# A nanobody against a cyanobacterial PIN domain

A lone tryptophan lay among the leucines of the site considered here, a mostly helical surface that also carried a pair of phenylalanines and several charged side chains. The target was a PIN domain-containing protein from Cyanophyceae, and the binder was a nanobody (VHH). Every structure and binding effect described here was predicted by computation, and none was measured.

Target sequence: MRRVFADTGYWVALLNPKDELHQKARDISKQMDSLYIFTSEMVLAEVLNDFSKRGAFFRQAAIELIESLYNHPNVTVIQQPDYRVWVKQP

Starting nanobody: EVQLVESGGGLVQPGGSLRLSCVGSGRKYLIDDAGWYRQAPGQEPEFLARISLDGTTTYADSVKGRFTISRDLAKSTVYLQMDYLKPEDTAVYYCNAEWLLPNVNAWGQGTQVTVSS

A model of the two together, with the target as the first chain:
């Protein structure tokens, strides 16, 4: 199973039907059962902030997406690294 | 293993109204877009209405002005409000949804609408 990182641009394109890359994002999502997807809490926060500026409807859609990602078996949401833990490791 | 369940069909007199509901169940997935279709006995399936994630709607000419599609994202529910019903609206009404993650397409089992005196 291939490993990929999904950035803010991907999630924005996926949620917005009028995004120029929307169809490409949907085509990638059709292959999702064959991918192992990484994203980060920072990326998801950017997605929520962007869609919150577009009104309540898009804000709710972003919330529902984010909840589904935390529950999705092929998605890993990387938390902000703990700098103290990083520095202590050999 | 997503499921779609239609409800709200029934018998109604000409000129009456019905509201159909289509509820997604199973795993918690975000519906990307969804729509309503119908099929009368001996006829080909007919597109009626579709609503995208951003709320953009599209209607078939045959129902424009009489039918209204809407959705509630938090309830994973899509509605079809049908007004000024005519005998030719008699059919089984089907919900179709395309889910976002994973991107899968699902149909409901259908709900009967009968418009008769």
């Amino acid at each position: 199973m291939r490993r990929v990182f999904a950035d803010t641009g991907y999630w924005v394109a996926l949620l917005n039907p009028k995004d120029e890359l929307h169809q490409k994002a949907r085509d990638i999502s059709k292959q999702m059962d064959s991918l192992y997807i990484f994203t980060s809490e920072m990326v998801l926060a950017e997605v929520l902030n962007d869609f919150s500026k577009r009104g309540a409807f898009f804000r709710q859609a972003a919330i529902e997406l984010i909840e589904s990602l935390y529950n999705h078996p092929n998605v890993t949401v990387i938390q902000q690294p703990d700098y103290r833990v990083w520095v202590k490791q050999p | 293993e997503v499921q779609l369940v239609e409800s709200g069909g029934g018998l109604v007199q000409p000129g009456g109204s019905l509201r159909l509901s289509c509820v997604g169940s199973g795993r918690k997935y975000l519906i990307d877009d969804a729509g309503w279709y119908r099929q009368a006995p001996g006829q080909e399936p007919e597109f009626l209405a579709r609503i995208s994630l951003d709320g953009t709607t599209t209607y078939a000419d045959s129902v424009k002005g009489r039918f209204t599609i809407s959705r509630d994202l938090a309830k994973s529910t899509v509605y079809l409000q049908m007004d000024y019903l005519k005998p030719e609206d008699t059919a089984v009404y089907y919900c179709n949804a395309e889910w976002l993650l994973p991107n899968v397409n699902a149909w409901g089992q259908g709900t009967q609408v009968t418009v008769s005196s």

Residues are numbered sequentially along each chain, without an antibody numbering scheme. All mutations were in the nanobody. A script chose them and applied them to the template, meaning the best design up to that point. The first template was the starting nanobody, which could not be placed on the target with confidence.

## The three binding loops

Trial 1 combined D32N in CDR1 with S52E in CDR2, and the predicted effect was neutral. One mutation removed a negative charge and the other added one. The binding mode remained uncertain, so neither could be tied to a contact, and the template was kept.

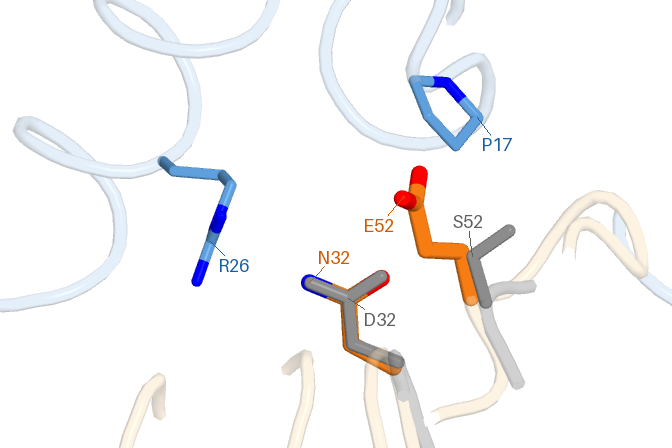
D32N and S52E near target P17 and R26, with old side chains in gray, new ones in orange and target residues in blue. These views use one predicted model apiece and draw its polar contacts as dashes; some don't hold up in repeat predictions, and the text doesn't count them.

Trial 2 made L53Y in CDR2 and L100S in CDR3, giving a poorer predicted binder. One leucine became a larger aromatic residue and the other a small polar one. With no reliable placement before or after, contacts could not explain the decline.

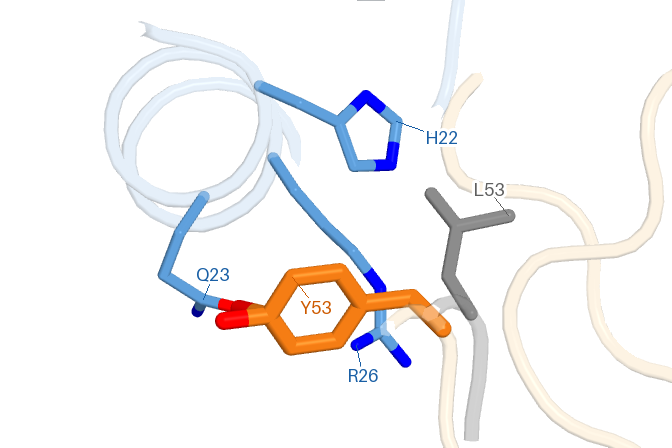
L53Y near target H22, Q23 and R26, with the old binder laid onto the new pose.

In trial 3, S52M and T56Q left predicted binding about where it was. Both replaced short hydroxyl-bearing side chains in CDR2 with longer, flexible ones, but the extra reach produced no dependable interface.

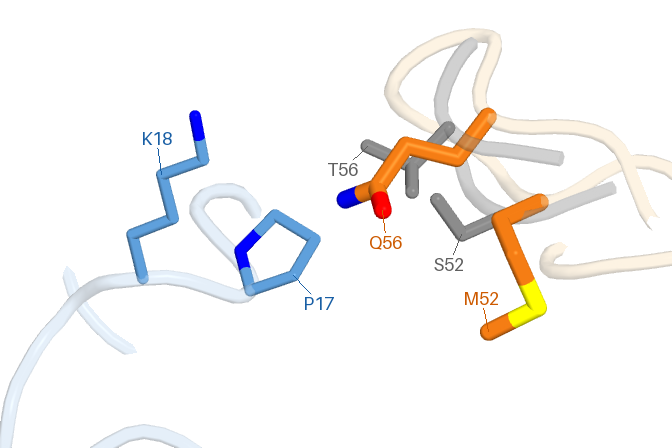
T56Q and S52M with target P17 and K18.

Trial 4 paired G55L in CDR2 with E98D in CDR3, again with little predicted effect. Adding bulk to one loop and shortening an acid in another left the nanobody's position unresolved.

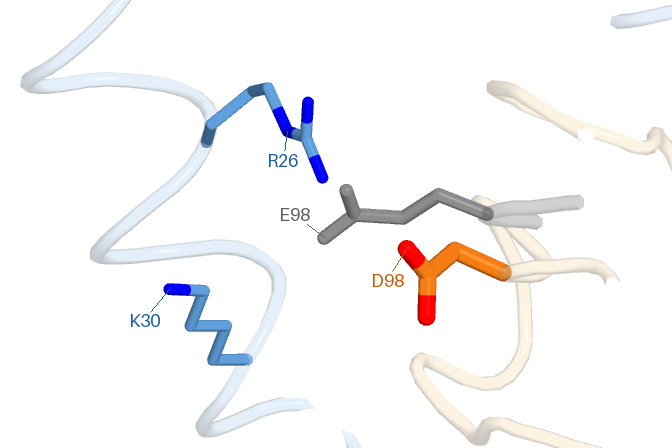
E98D with target R26 and K30.

With K28N in CDR1 and T58N in CDR2, trial 5 was predicted to bind about as well as the template. The asparagines offered new hydrogen-bonding groups, though no partners could be assigned to them. The starting sequence remained the template.

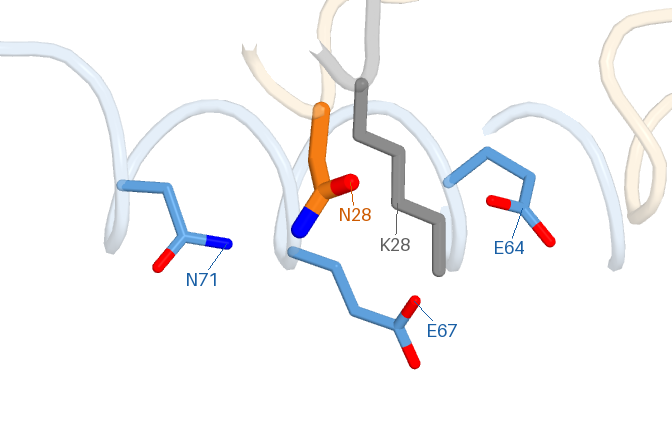
K28N with target E64, E67 and N71.

## The P17 loop and the leucine-rich surface

Trial 6 introduced D54I in CDR2 and P102N in CDR3, and the predicted effect was positive. A credible binding mode emerged, in which I54 rested against target P17 and F58 while N102 only grazed target S29, K30 and D33. Isoleucine suited those two nonpolar rings, and removing proline may have freed CDR3 to change shape. The trial did not separate the two possibilities, and both mutations entered the template.

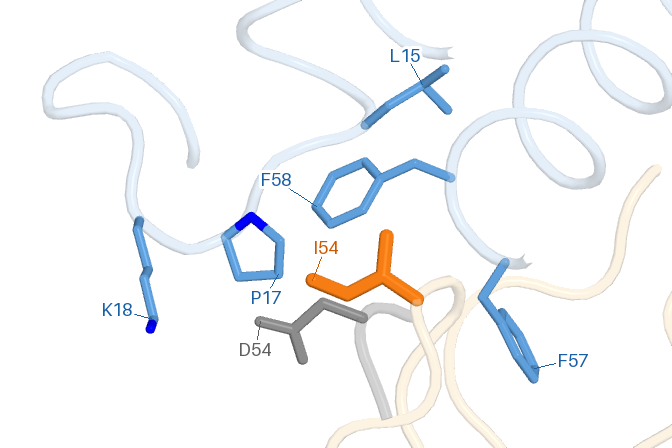
D54I among target L15, P17, K18, F57 and F58.

Trial 7 made K28Q and the reversion I54D, with no appreciable change in predicted binding. Neither lysine nor glutamine at position 28 held a lasting contact. The restored aspartate still lay against target P17 and F58, and it added a salt bridge to target K18. Position 54 thus appeared to accept either a nonpolar or an acidic residue, hinting that the loss of proline had mattered in trial 6. The template was unchanged.

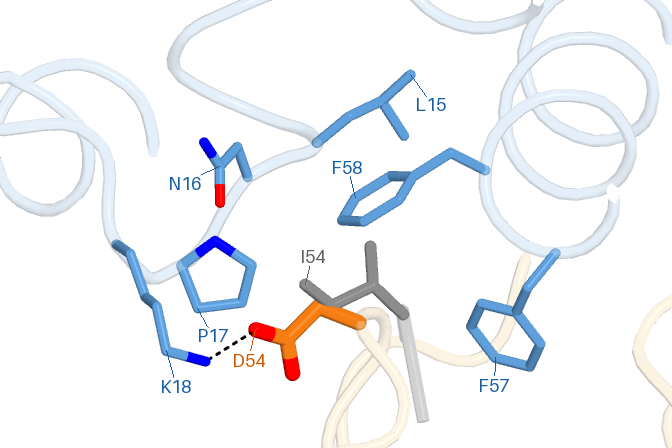
I54D with target L15, N16, P17, K18, F57 and F58.

In trial 8, G55A and L101W had an essentially neutral predicted effect. Alanine turned a glancing contact with target F57 into packing. Binder L101 had lain against target M32, L65, S68, L69 and H72, with a backbone hydrogen bond to H72. Tryptophan reached further, to target W11, L14 and S29, and hydrogen-bonded to S68, but gave up the backbone bond. Binder L53 also met target L15. The broader contact brought no predicted advantage, and neither mutation was kept.

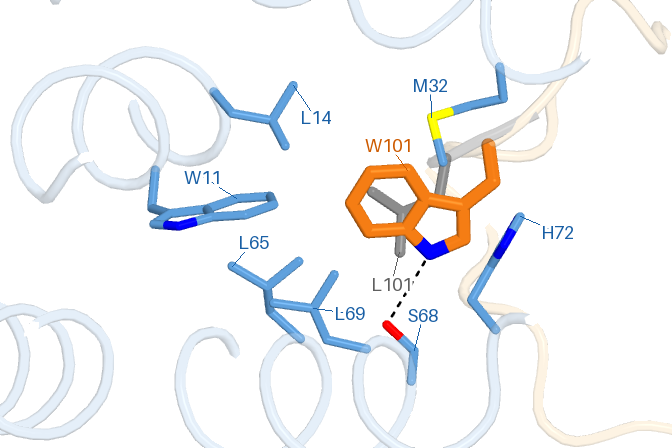
L101W among target W11, L14, M32, L65, S68, L69 and H72.

Trial 9, with Y29H in CDR1 and L100K in CDR3, was a far poorer predicted binder. In the template, Y29 had packed against target H72 and P73, and L100 against target L14. After mutation the nanobody could no longer be placed reliably. Putting a charge against a leucine was a plausible cause, although the smaller, more polar ring at position 29 may also have contributed.

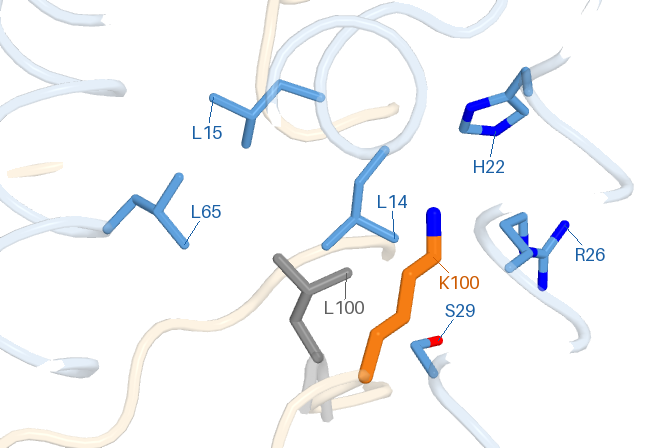
L100K with target L14, L15, H22, R26, S29 and L65.

## Around H22 and R26

Trial 10 combined D32Y, I54D, N102M and N103D, and the result was predicted to bind better. Binder D32 had formed a salt bridge with target R26. Tyrosine instead packed against R26 and H22 and hydrogen-bonded to H22, putting both its ring and its hydroxyl to use. D54 recovered the salt bridge to target K18. M102 stayed peripheral, while D103 settled against target K30, which N103 had only brushed, bringing an acid beside a basic residue.

Elsewhere, binder L30 and W99 gained backbone hydrogen bonds to target S68 and R26, respectively, and binder L53 packed against target L15, though binder Y29 lost target P73. No single mutation could be credited, and all four were carried forward.

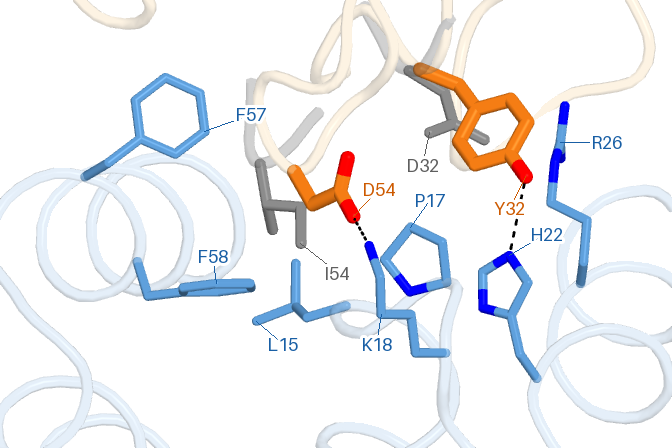
I54D and D32Y with target L15, P17, K18, H22, R26, F57 and F58.

For Y29R, L30F, D54P and L100I in trial 11, the predicted effect was strongly negative. The placement became unreliable, leaving no assurance of the template's contacts: binder Y29 with target H72, L30 with E64 and S68, D54 with P17, K18 and F58, and L100 with L14, R26 and S29. A new charge, a bulkier ring, a backbone-restricting proline and a differently branched side chain had arrived together, so the cause could not be singled out.

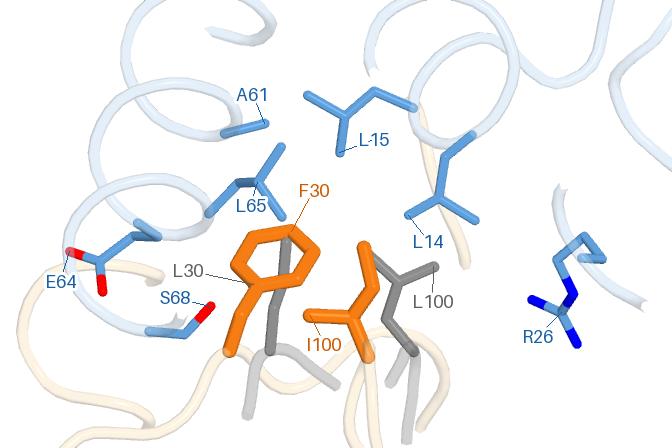
L30F and L100I with target L14, L15, R26, A61, E64, L65 and S68.

Trial 12 made R27S and Y32L, and this variant was predicted to bind worse. Position 27 had no persistent contact in either form. Leucine at 32 lost the tyrosine's hold on target H22 and merely skimmed target L14 and R26. The backbone hydrogen bonds from binder W99 and L100 to target R26 and S29 also disappeared. New contacts, including a salt bridge from binder D33 to target R26, apparently did not compensate. The pattern suggested that Y32 helped seat the neighboring CDR3.

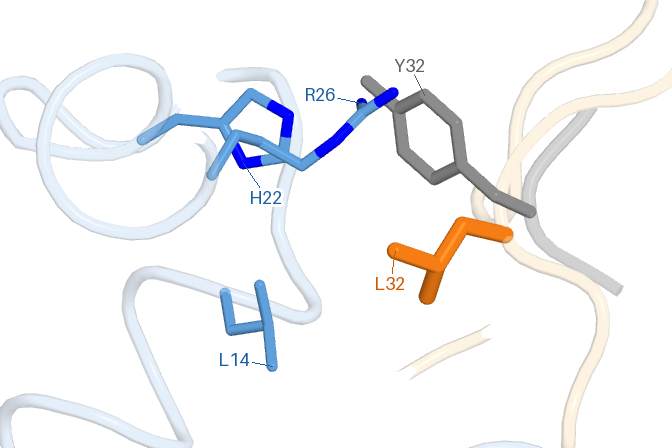
Y32L with target L14, H22 and R26.

In trial 13, G55L and L100I yielded a poorer predicted binder. L55 packed against target F57, and binder Y29 gained contact with target S68. I100 kept the packing against target L14 and the backbone bond to S29, but both it and binder W99 lost their backbone bonds to target R26. Isoleucine branches closer to the main chain than leucine does, which may have disturbed the fit of the loop.

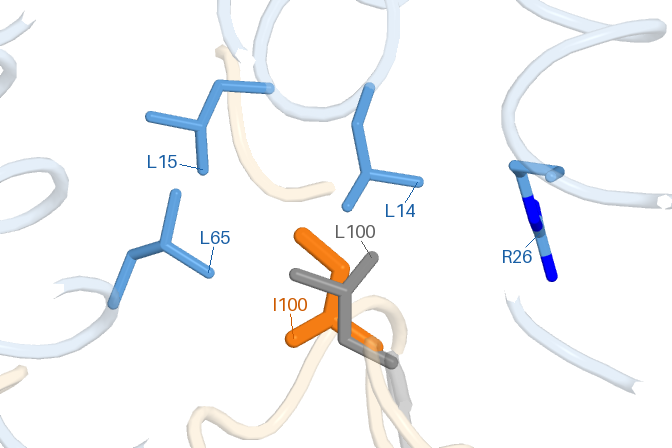
L100I with target L14, L15, R26 and L65.

Trial 14 brought R27E and G55I, and predicted binding hardly moved. The charge reversal fell at a position with no stable target contact, and I55 packed against target F57 where glycine had scarcely reached it. This tolerance of bulk at 55 pointed toward L100I as the likelier liability in trial 13, without proving it. The design from trial 10 remained the template.

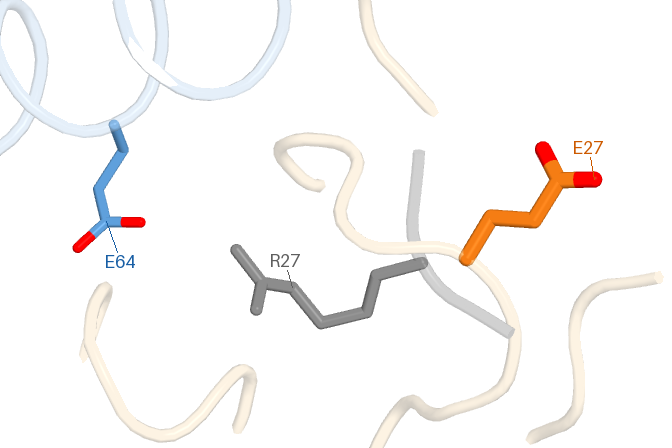
R27E with target E64.

## The A61 to P73 stretch and the polar margins

With L30M and G55A, trial 15 was a better predicted binder. Binder L30 had packed against target E64 and made a backbone hydrogen bond to S68. Methionine gave up that bond but lay across target A61, E64 and L65, its flexible, unbranched chain plausibly following the helix surface more closely. A55 added packing against target F57. G55A had brought no gain alongside L101W in trial 8, so methionine may have mattered more, but the templates differed. Both mutations were retained.

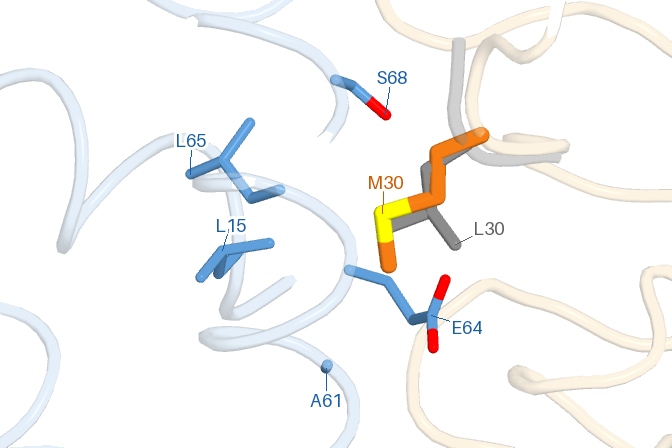
L30M with target L15, A61, E64, L65 and S68.

Trial 16 paired K28Q with M102I, and the predicted effect was positive. Binder K28 had only brushed target E67 and S68, whereas the neutral glutamine packed against target N71, and binder R27 gained a backbone hydrogen bond to target S68. At position 102, faint contacts with target R26, S29, K30 and D33 dwindled to D33 alone. The contacts suggested a better-seated CDR1, although K28Q had been part of a neutral pair in trial 7 and an effect of I102 on loop shape remained possible. Both mutations joined the template.

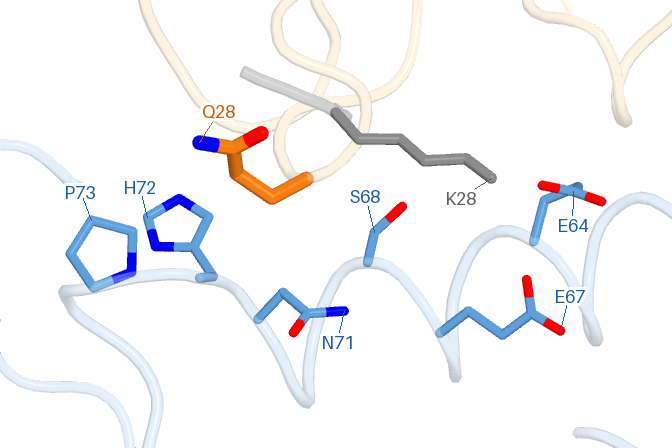
K28Q with target E64, E67, S68, N71, H72 and P73.

In trial 17, Y29F and I102L produced a design predicted to bind far worse. Binder Y29 had rested against target H72 and P73, and I102 had hardly reached target D33, yet these conservative changes left no trustworthy binding mode. The contacts did not explain so large a loss, since no hydrogen bond to the target had been assigned to the tyrosine hydroxyl.

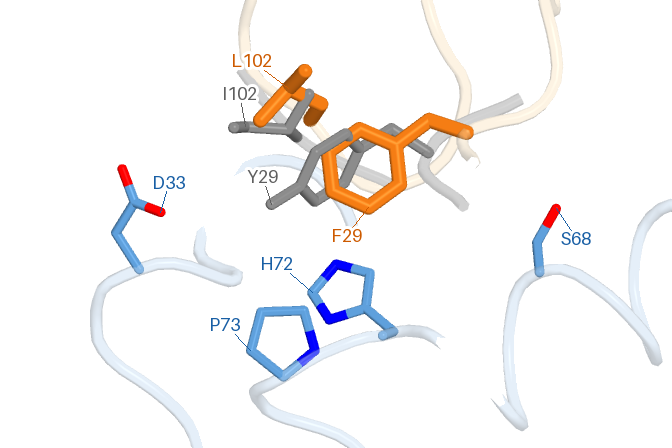
Y29F and I102L with target D33, S68, H72 and P73.

Trial 18 combined R27S with D54E, and the predicted effect was sharply negative. S27 preserved the backbone bond to target S68. E54 still packed against target P17 and F58 but lost the salt bridge to K18, and binder T56 lost its hydrogen bond to the same lysine. The longer acid may have upset this polar arrangement. The missing bridge was probably not the whole reason, because isoleucine had served without one earlier and R27S had now appeared in two unfavorable pairs.

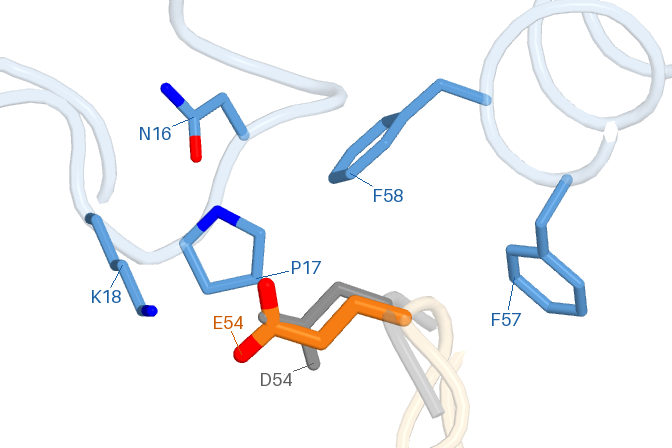
D54E with target N16, P17, K18, F57 and F58.

For S52T and E98D in trial 19, the predicted effect was negligible. T52 lost the serine's faint contact with target P17, and the shorter D98 only grazed target R26, where glutamate had formed a salt bridge. That ion pair appeared dispensable here, perhaps because other binder residues also engaged the arginine. The template was kept.

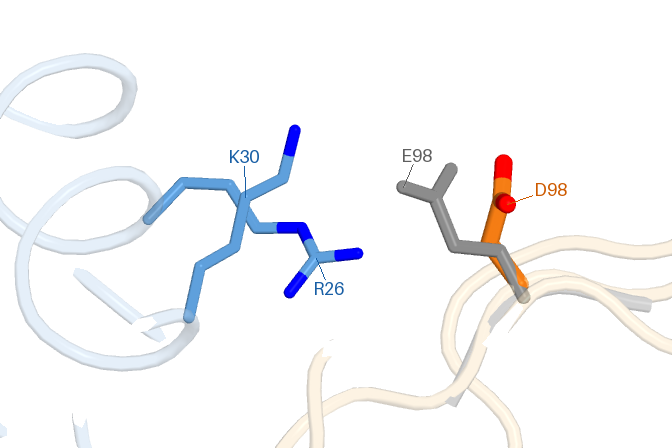
E98D with target R26 and K30.

## The interface as a whole

The best design was the one from trial 16, a far better predicted binder than the starting nanobody, with a confidently modelled interface. It carried K28Q, L30M, D32Y, G55A, P102I and N103D, while position 54 had returned to its original aspartate.

Final nanobody: EVQLVESGGGLVQPGGSLRLSCVGSGRQYMIYDAGWYRQAPGQEPEFLARISLDATTTYADSVKGRFTISRDLAKSTVYLQMDYLKPEDTAVYYCNAEWLLIDVNAWGQGTQVTVSS

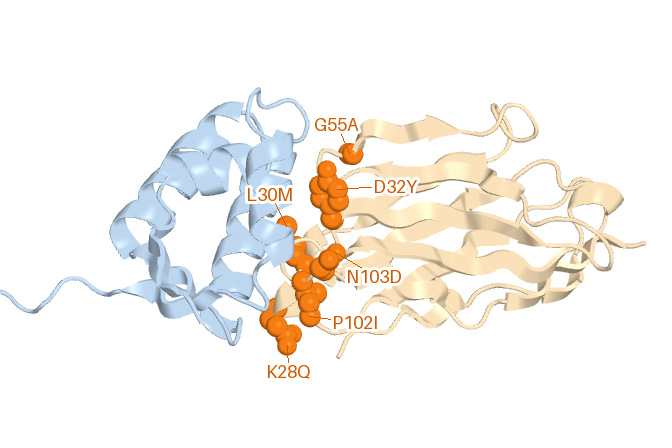
The whole final complex, with the target in pale blue, the binder in pale orange and side chains that differ from the start as orange spheres.

The predictions favored a binder that covered the target's nonpolar surface and hydrogen-bonded along its edges. In CDR3, that meant leucine at 100 against target L14 and leucine at 101 against M32, L65 and H72, with backbone bonds from positions 99 to 101 to target R26, S29 and H72. An acid at 103 lay against target K30.

In CDR1, they favored glutamine at 28 beside target N71, tyrosine at 29 against H72 and P73, methionine at 30 along A61, E64 and L65, and tyrosine at 32 against H22 and R26. In CDR2, leucine at 53 covered target L15, while a short acid at 54 and threonine at 56 shared target K18. Alanine at 55 met target F57, as did the binder's framework residues R71 and L73.

The changes to avoid, each seen only in combination with others, were replacement of binder Y29, Y32 or L100, glutamate or proline at 54, and possibly serine at 27. Extra bulk at 55 or 101 brought no evident predicted gain. Overall, the predictions favored side chains whose shape left the loops' hydrogen bonds to the target largely in place, and greater size or an added salt bridge was not enough by itself.